Q: The target is a thioredoxin from Bacteroidota: MSISKDKEDANVTKPEYLTLESFKEKVWNFEENPEEWVYKGETPCVIDFYADWCKPCKMVAPIMDEMAQKYDGKVKIYKIDTDKERELATIFRIRSIPSVLFVPSEGKPSMKTGALPKESYIQIIDNELLKNK

The starting nanobody, numbered sequentially, is: QVQLQESGGGLVQAGGSLRLSCAASGTLSLLDEPGWYRQAPGKEREFVAAISLGFSTDYADSVKGRFTISRDNAKNTVYLQMNSLKPEDTAVYYCAVLKLILGTLGEEEYWGQGTQVTVSS

The two are predicted to dock like this:
Amino acid sequence: MSISKDKEDANVTKPEYLTLESFKEKVWNFEENPEEWVYKGETPCVIDFYADWCKPCKMVAPIMDEMAQKYDGKVKIYKIDTDKERELATIFRIRSIPSVLFVPSEGKPSMKTGALPKESYIQIIDNELLKNK
Amino acid sequence: QVQLQESGGGLVQAGGSLRLSCAASGTLSLLDEPGWYRQAPGKEREFVAAISLGFSTDYADSVKGRFTISRDNAKNTVYLQMNSLKPEDTAVYYCAVLKLILGTLGEEEYWGQGTQVTVSS
């Protein structure tokens, strides 16, 4: 095995797309725990609720790509297509997109609606999910 | 079936605070959306605040920064902390729960009987 710049670049982490089933497996199985938020992940995560027709979502998408690289191994970045995953959109009562959910390893998530500047996402992740680790 | 009972209303001077409580007699899941609505005399009932999943909050513009909704799952109770009250906040406040129906992607509504809040100038 050799180490090269191509190998480092090829190891680029990207956001992972969730379906209803993978959401229950990786984030919260609301069928097993309907009365409490029981996070199943090992690290905090960020979930970007979007749709292909949503212009502000297109501004957020490259930011989420950057966050997946920046926080690789520390924070998992997910995306949910609200047109394909209508049940998830209904469960979270997504009324506008983009909506971004910030999920700590312990405690309650928080939701931010609308497209934010990149620096706002960094500040939220560092202060609320990683607690300035 | 969910039965809802509001408490904590009353008379308060402008600038004061009140905390409303809504006790639910039925089981509430995190998929249900508890909220607060209000109706002043001669006006339509209006949305005040809601909390989804126990953490996702939404507020009417007229109350943002002054009112806070919260939920205590262990007590099956929803709260509305009302600060910096104004005479315009005078109304009957209703607790409601919107229970999610996944098959239709719709909601069923359950309502309390209301509690009076009166803010004197």

A: Everything said here about binding comes from a computed assessment of the interface, and the structures too are predicted rather than measured.

Q: How does the first design, p.Ser52Glu/p.Leu105Ile, fare?

A: It is predicted to weaken binding sharply. In the starting nanobody, Ser52 in CDR2 rests against target Arg93, and Leu105 in CDR3 against target Arg86. The variant cannot be placed reliably on the target, so contacts cannot show which mutation is responsible.

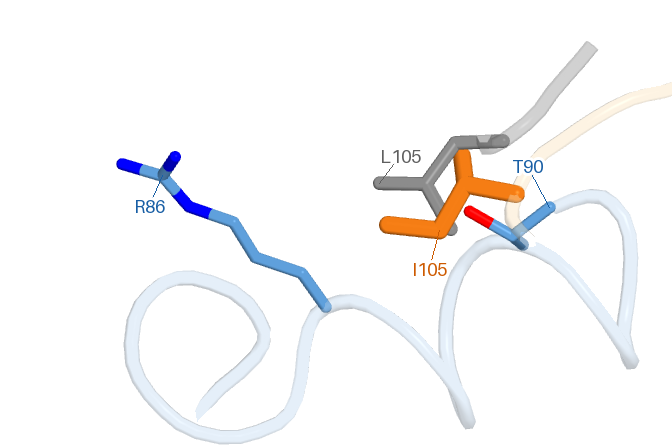
Binder p.Leu105Ile beside target Arg86 and Thr90, with the old side chain gray, the new one orange and target residues blue. Each close-up shows one of several predicted models, with close polar atoms joined by dashes; the text counts only contacts that most of the models share.

Q: What about p.Leu100Lys/p.Leu105Tyr, both in CDR3?

A: Predicted binding weakens. Leu100 lies against Thr90 and Ile91 on a target helix, which lysine only grazes. Tyr105 reaches target Glu87 as well as Arg86, but binder Leu102 loses Glu87. A charged side chain may suit the Ile91 patch poorly, though neither mutation is tested alone.

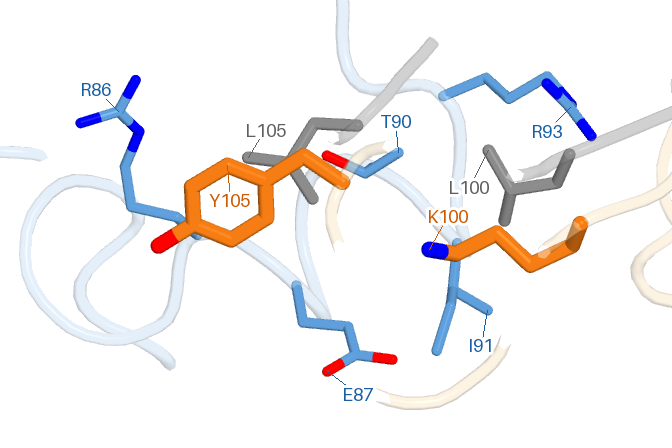
Binder p.Leu100Lys/p.Leu105Tyr with target Arg86, Glu87, Thr90, Ile91 and Arg93.

Q: And p.Thr27Asn in CDR1?

A: Predicted binding is essentially unchanged. Like threonine, asparagine touches target Glu35, and it adds a hydrogen bond there, while binder Leu102 loses target Glu87. Either small polar residue seems acceptable. The starting design remains the incumbent.

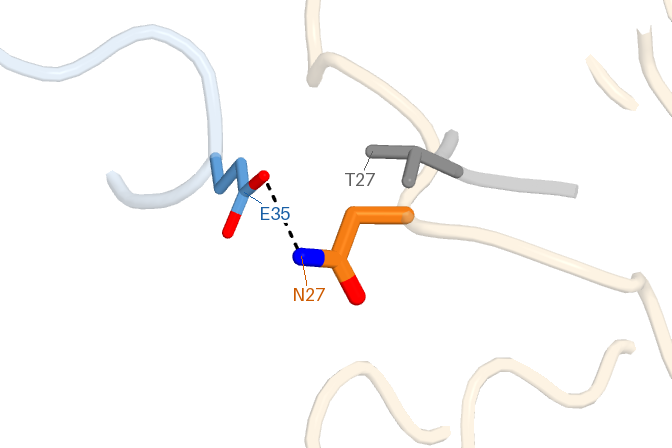
Binder p.Thr27Asn next to target Glu35.

Q: What does p.Leu30Ile/p.Leu100Lys do?

A: It is predicted to weaken binding greatly. Binder Leu30 nestles among target Trp28, Glu35, Glu36 and Trp37, with a backbone hydrogen bond to target Pro34. Isoleucine branches closer to the backbone and might fit less well, but Leu100 is also replaced, and no dependable pose emerges to check.

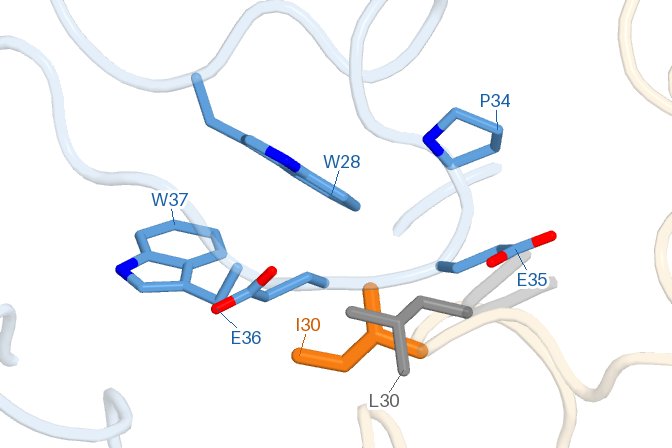
Binder p.Leu30Ile among target Trp28, Pro34, Glu35, Glu36 and Trp37.

Q: What happens with p.Glu33Tyr in CDR1?

A: This mutation is predicted to strengthen binding, and the design becomes the incumbent. Glu33 forms salt bridges with target Arg93 and Arg95; tyrosine still lies against Arg93 and hydrogen-bonds to Arg95. Elsewhere, binder Gly103 gains a backbone hydrogen bond to target Glu87, while Leu31 loses one to Arg93. Binder Asp58 and Glu107 already pair with these arginines, so a broad ring may offer more than another charge.

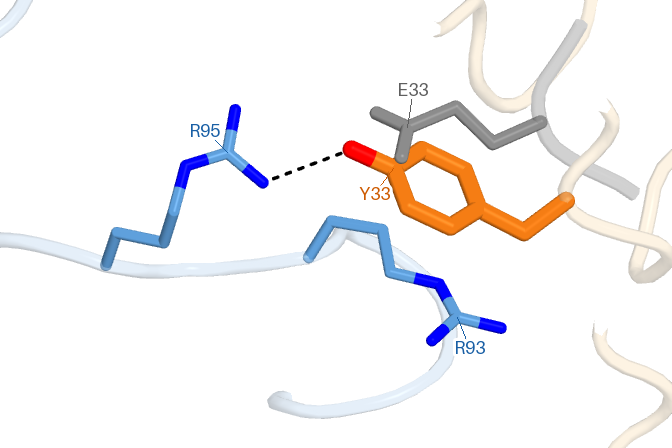
Binder p.Glu33Tyr with target Arg93 and Arg95.

Q: With Tyr33 in place, how does p.Leu30Val/p.Asp58Glu compare?

A: Binding is predicted to weaken. Val30 keeps the backbone bond and now touches target Pro34, but no longer reaches Trp37. Glu58 in CDR2 preserves the salt bridge to target Arg95 without aspartate's close packing, and Leu105 picks up target Glu87. Either loss could matter.

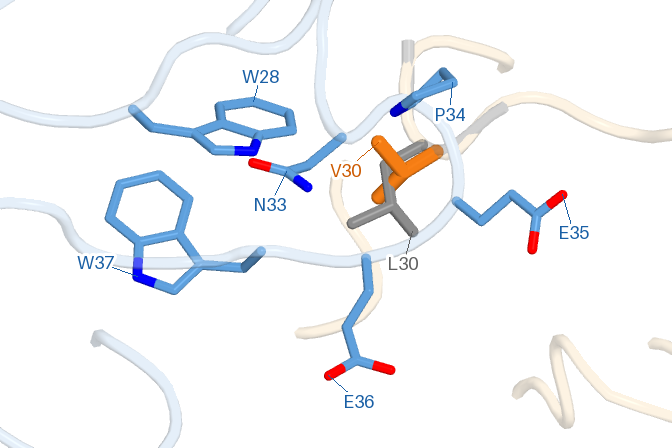
Binder p.Leu30Val with target Trp28, Pro34, Glu35, Glu36 and Trp37.

Q: What comes of p.Pro34Thr/p.Gly103Arg?

A: A large weakening is predicted, with no trustworthy pose. The binder's Pro34 has no lasting target contact, while Gly103 bonds through its backbone to target Glu87. Proline restricts a backbone and glycine frees it, so either replacement might reshape a loop.

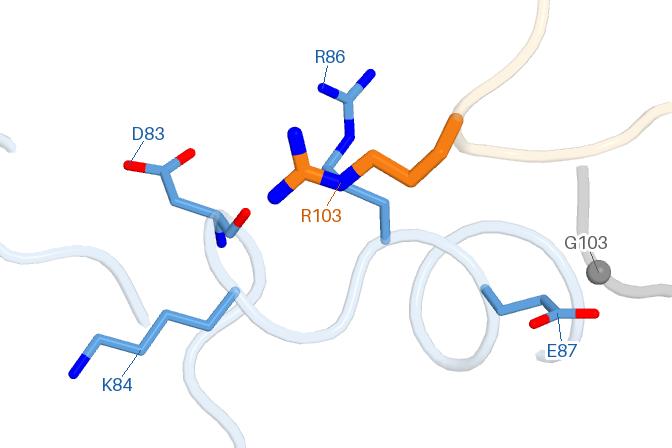
Binder p.Gly103Arg, overlaid on the incumbent's pose, near target Asp83, Lys84, Arg86 and Glu87.

Q: How about p.Ser52Glu/p.Phe55Tyr, both in CDR2?

A: The pair is predicted to weaken binding severely. In the incumbent, Phe55 sits against target Leu101, Lys108 and Pro109, and Ser52 against Arg93. Both designs containing Glu52 lack a reliable pose, which suggests too little room for glutamate despite the nearby positive charge. Tyrosine's added hydroxyl could also contribute.

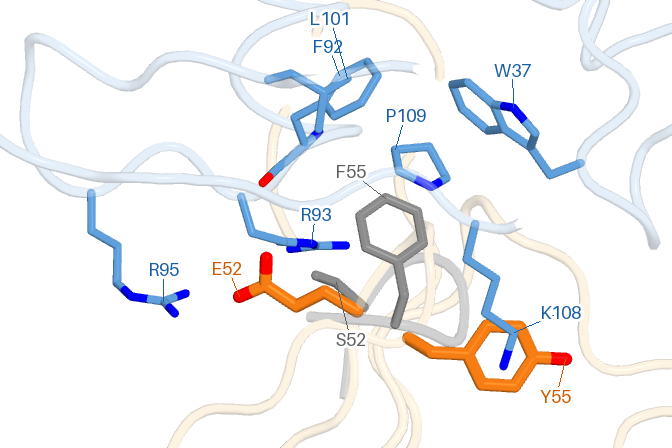
Binder p.Ser52Glu/p.Phe55Tyr, overlaid on the incumbent's pose, with target Trp37, Phe92, Arg93, Arg95, Leu101, Lys108 and Pro109.

Q: And p.Tyr33Glu/p.Gly54Phe?

A: Predicted binding is much weaker. Gly54 in CDR2 only brushes target Lys108, whereas Phe54 meets Trp37, Phe92, Leu101 and Pro109. However, binder Phe55 loses Leu101 and Pro109, and Ser52 loses Arg93, so the new ring seems to displace its neighbors. Glu33 forms a salt bridge to Arg93 but gives up tyrosine's bond to Arg95. Added contacts from binder Leu31, Leu102 and Leu105 apparently do not compensate.

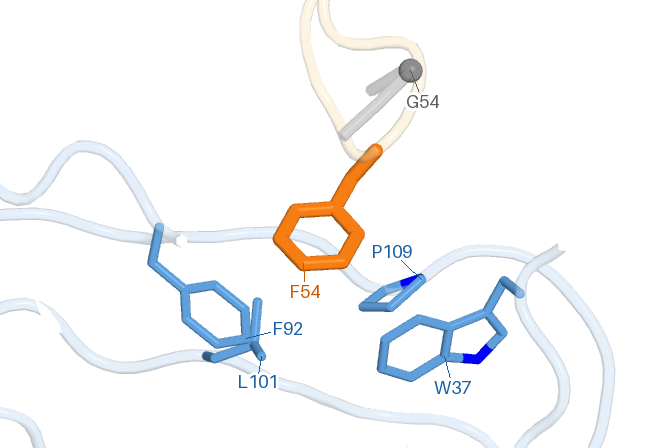
Binder p.Gly54Phe with target Trp37, Phe92, Leu101 and Pro109.

Q: What does p.Leu31Arg in CDR1 do alone?

A: On this incumbent, it is predicted to weaken binding sharply. Leu31 occupies a hydrophobic patch formed by target Trp28, Phe30 and Ile91. The arginine variant has no credible pose, so its contacts offer no explanation.

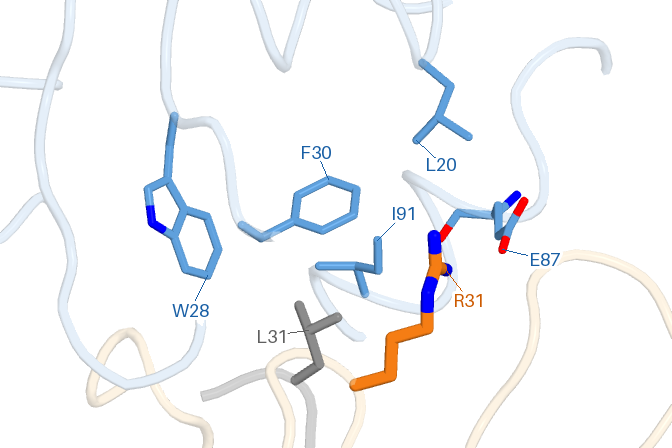
Binder p.Leu31Arg, overlaid on the incumbent's pose, near target Leu20, Trp28, Phe30, Glu87 and Ile91.

Q: Where does p.Ser29Thr/p.Ile101Arg lead?

A: To stronger predicted binding, and both mutations join the incumbent. Thr29 in CDR1 touches target Pro34, as serine does. Ile101 in CDR3 skims target Glu87, and Arg101 has no steady contact, though Leu105 gains Glu87. Replacing an exposed hydrophobic residue may help, but the contacts explain little.

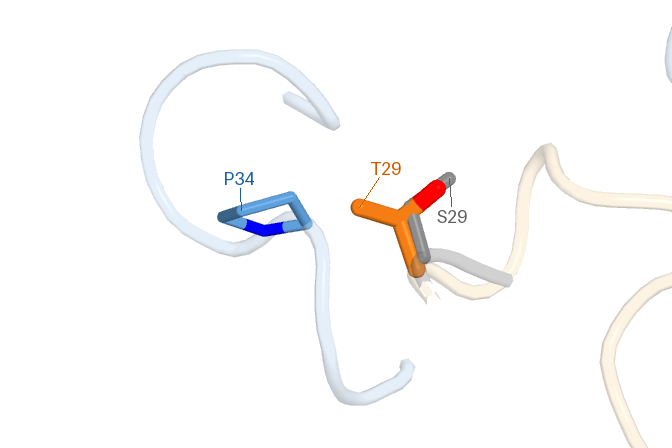
Binder p.Ser29Thr beside target Pro34.

Q: On that background, what about p.Leu31Arg/p.Leu105Ile?

A: The design is predicted to weaken binding. Arg31 now holds the same target residues as leucine: Trp28, Phe30 and Ile91. Ile105, however, loses steady contact with target Arg86 and Glu87, and binder Phe55 slips off Leu101. The visible losses lie away from position 31, though that does not clear arginine.

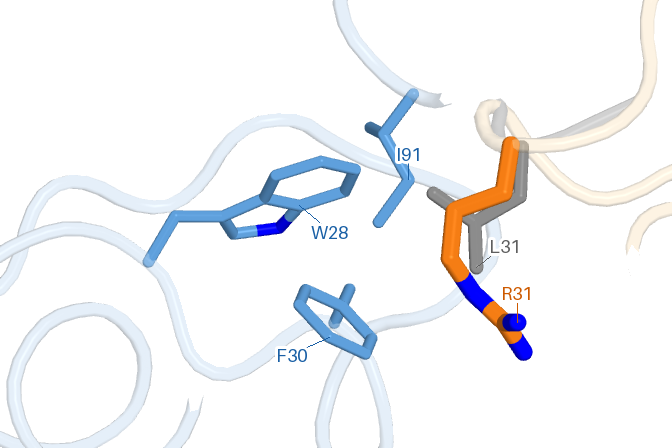
Binder p.Leu31Arg with target Trp28, Phe30 and Ile91.

Q: What follows from the reversions p.Thr29Ser/p.Tyr33Glu?

A: Weaker binding is predicted. Ser29 hydrogen-bonds to the backbone of target Pro34, Glu33 regains its salt bridges to Arg93 and Arg95, and Leu31 recovers its backbone bond to Arg93. Yet binder Asp58 loses its bridge to Arg95, as though the acids compete. This fits the earlier preference for Tyr33, although Ser29 may contribute.

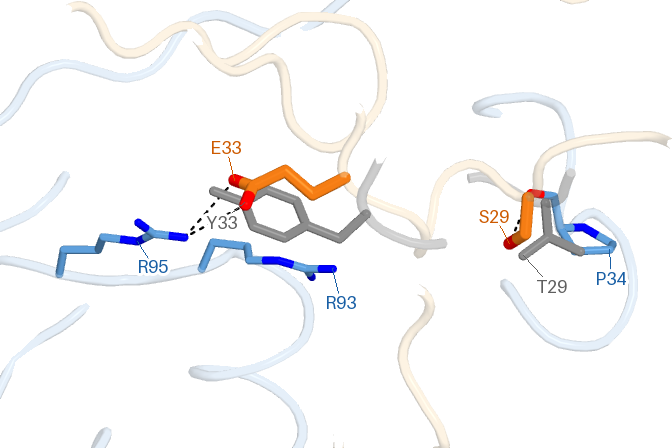
Binder p.Thr29Ser/p.Tyr33Glu with target Pro34, Arg93 and Arg95.

Q: How does p.Leu31Arg/p.Ser52Ala fare?

A: It is predicted to strengthen binding and takes over as the incumbent. Arg31 lies against target Trp28, Phe30 and Ile91, Ala52 keeps serine's contact with Arg93, and binder Leu53 gains Ile91. Arginine's long chain can lie along aromatic rings, and alanine may let CDR2 settle closer. Given arginine's earlier results, its fit seems to depend on the surrounding sequence, and neither mutation earns the credit alone.

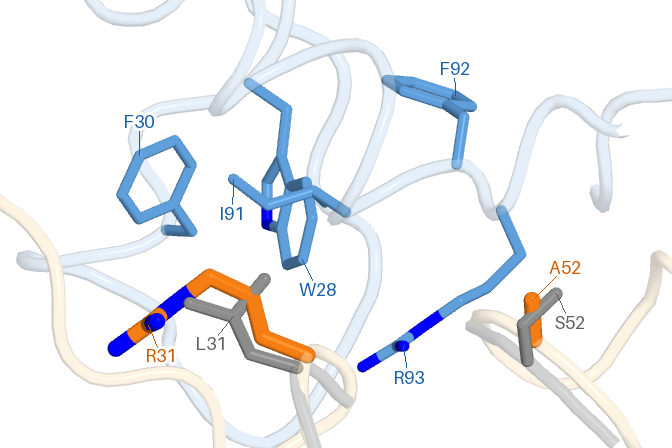
Binder p.Leu31Arg/p.Ser52Ala with target Trp28, Phe30, Ile91, Phe92 and Arg93.

Q: And p.Leu105Ile by itself?

A: Predicted binding weakens. Leucine spans target Arg86 and Glu87, while isoleucine keeps only Arg86, and binder Leu53 loses Ile91. Isoleucine's branching probably fits this helix less well, consistent with the other designs containing it.

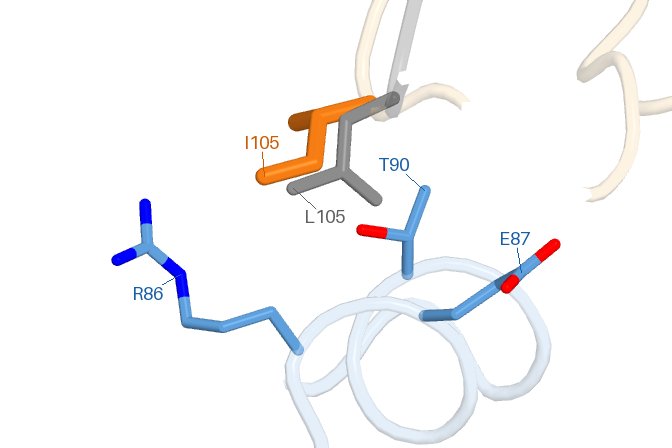
Binder p.Leu105Ile with target Arg86, Glu87 and Thr90.

Q: Which design is best overall?

A: The one carrying p.Ser29Thr/p.Leu31Arg/p.Glu33Tyr/p.Ser52Ala/p.Ile101Arg, predicted to bind far more strongly than the start, with a confidently modelled interface: QVQLQESGGGLVQAGGSLRLSCAASGTLTLRDYPGWYRQAPGKEREFVAAIALGFSTDYADSVKGRFTISRDNAKNTVYLQMNSLKPEDTAVYYCAVLKLRLGTLGEEEYWGQGTQVTVSS

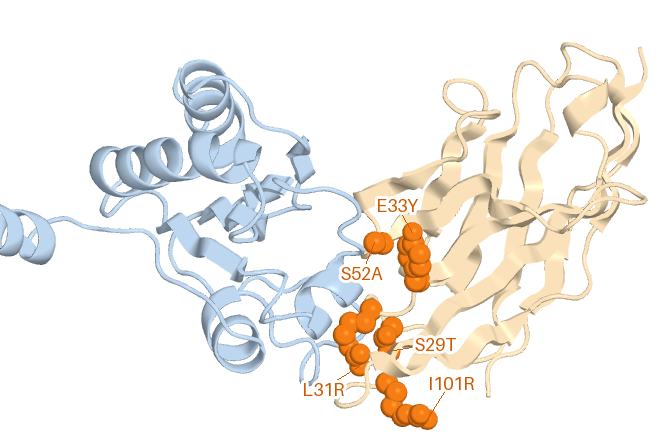
The final complex, with the target pale blue, the binder pale orange and side chains that differ from the start as orange spheres.

Q: What does this target want from a binder?

A: The predictions favor close packing on its aromatic and hydrophobic surface. Binder Leu30 covers target Trp28 and Trp37, Leu53 covers Trp28, Ile91 and Phe92, and Phe55 covers Trp37, Leu101 and Pro109. Position 31 meets Trp28, Phe30 and Ile91 with leucine or, in the final context, arginine, while Thr27 and Thr29 touch the Pro34–Glu35 loop.

At target Arg93, they favor tyrosine at binder position 33 and a small residue at 52, leaving Asp58 and Glu107 to pair with Arg95 and Arg93 respectively. Along the target helix, they favor leucines at binder positions 100 and 105, with Gly103 bonding to Glu87.

The clearest things to avoid are Glu33, Ile105, and Arg31 without supporting changes. Glu52, Phe54, Lys100 and branched replacements for Leu30 also look unfavorable, but appear only in paired mutations. An extra salt bridge or hydrogen bond does not by itself mean stronger predicted binding.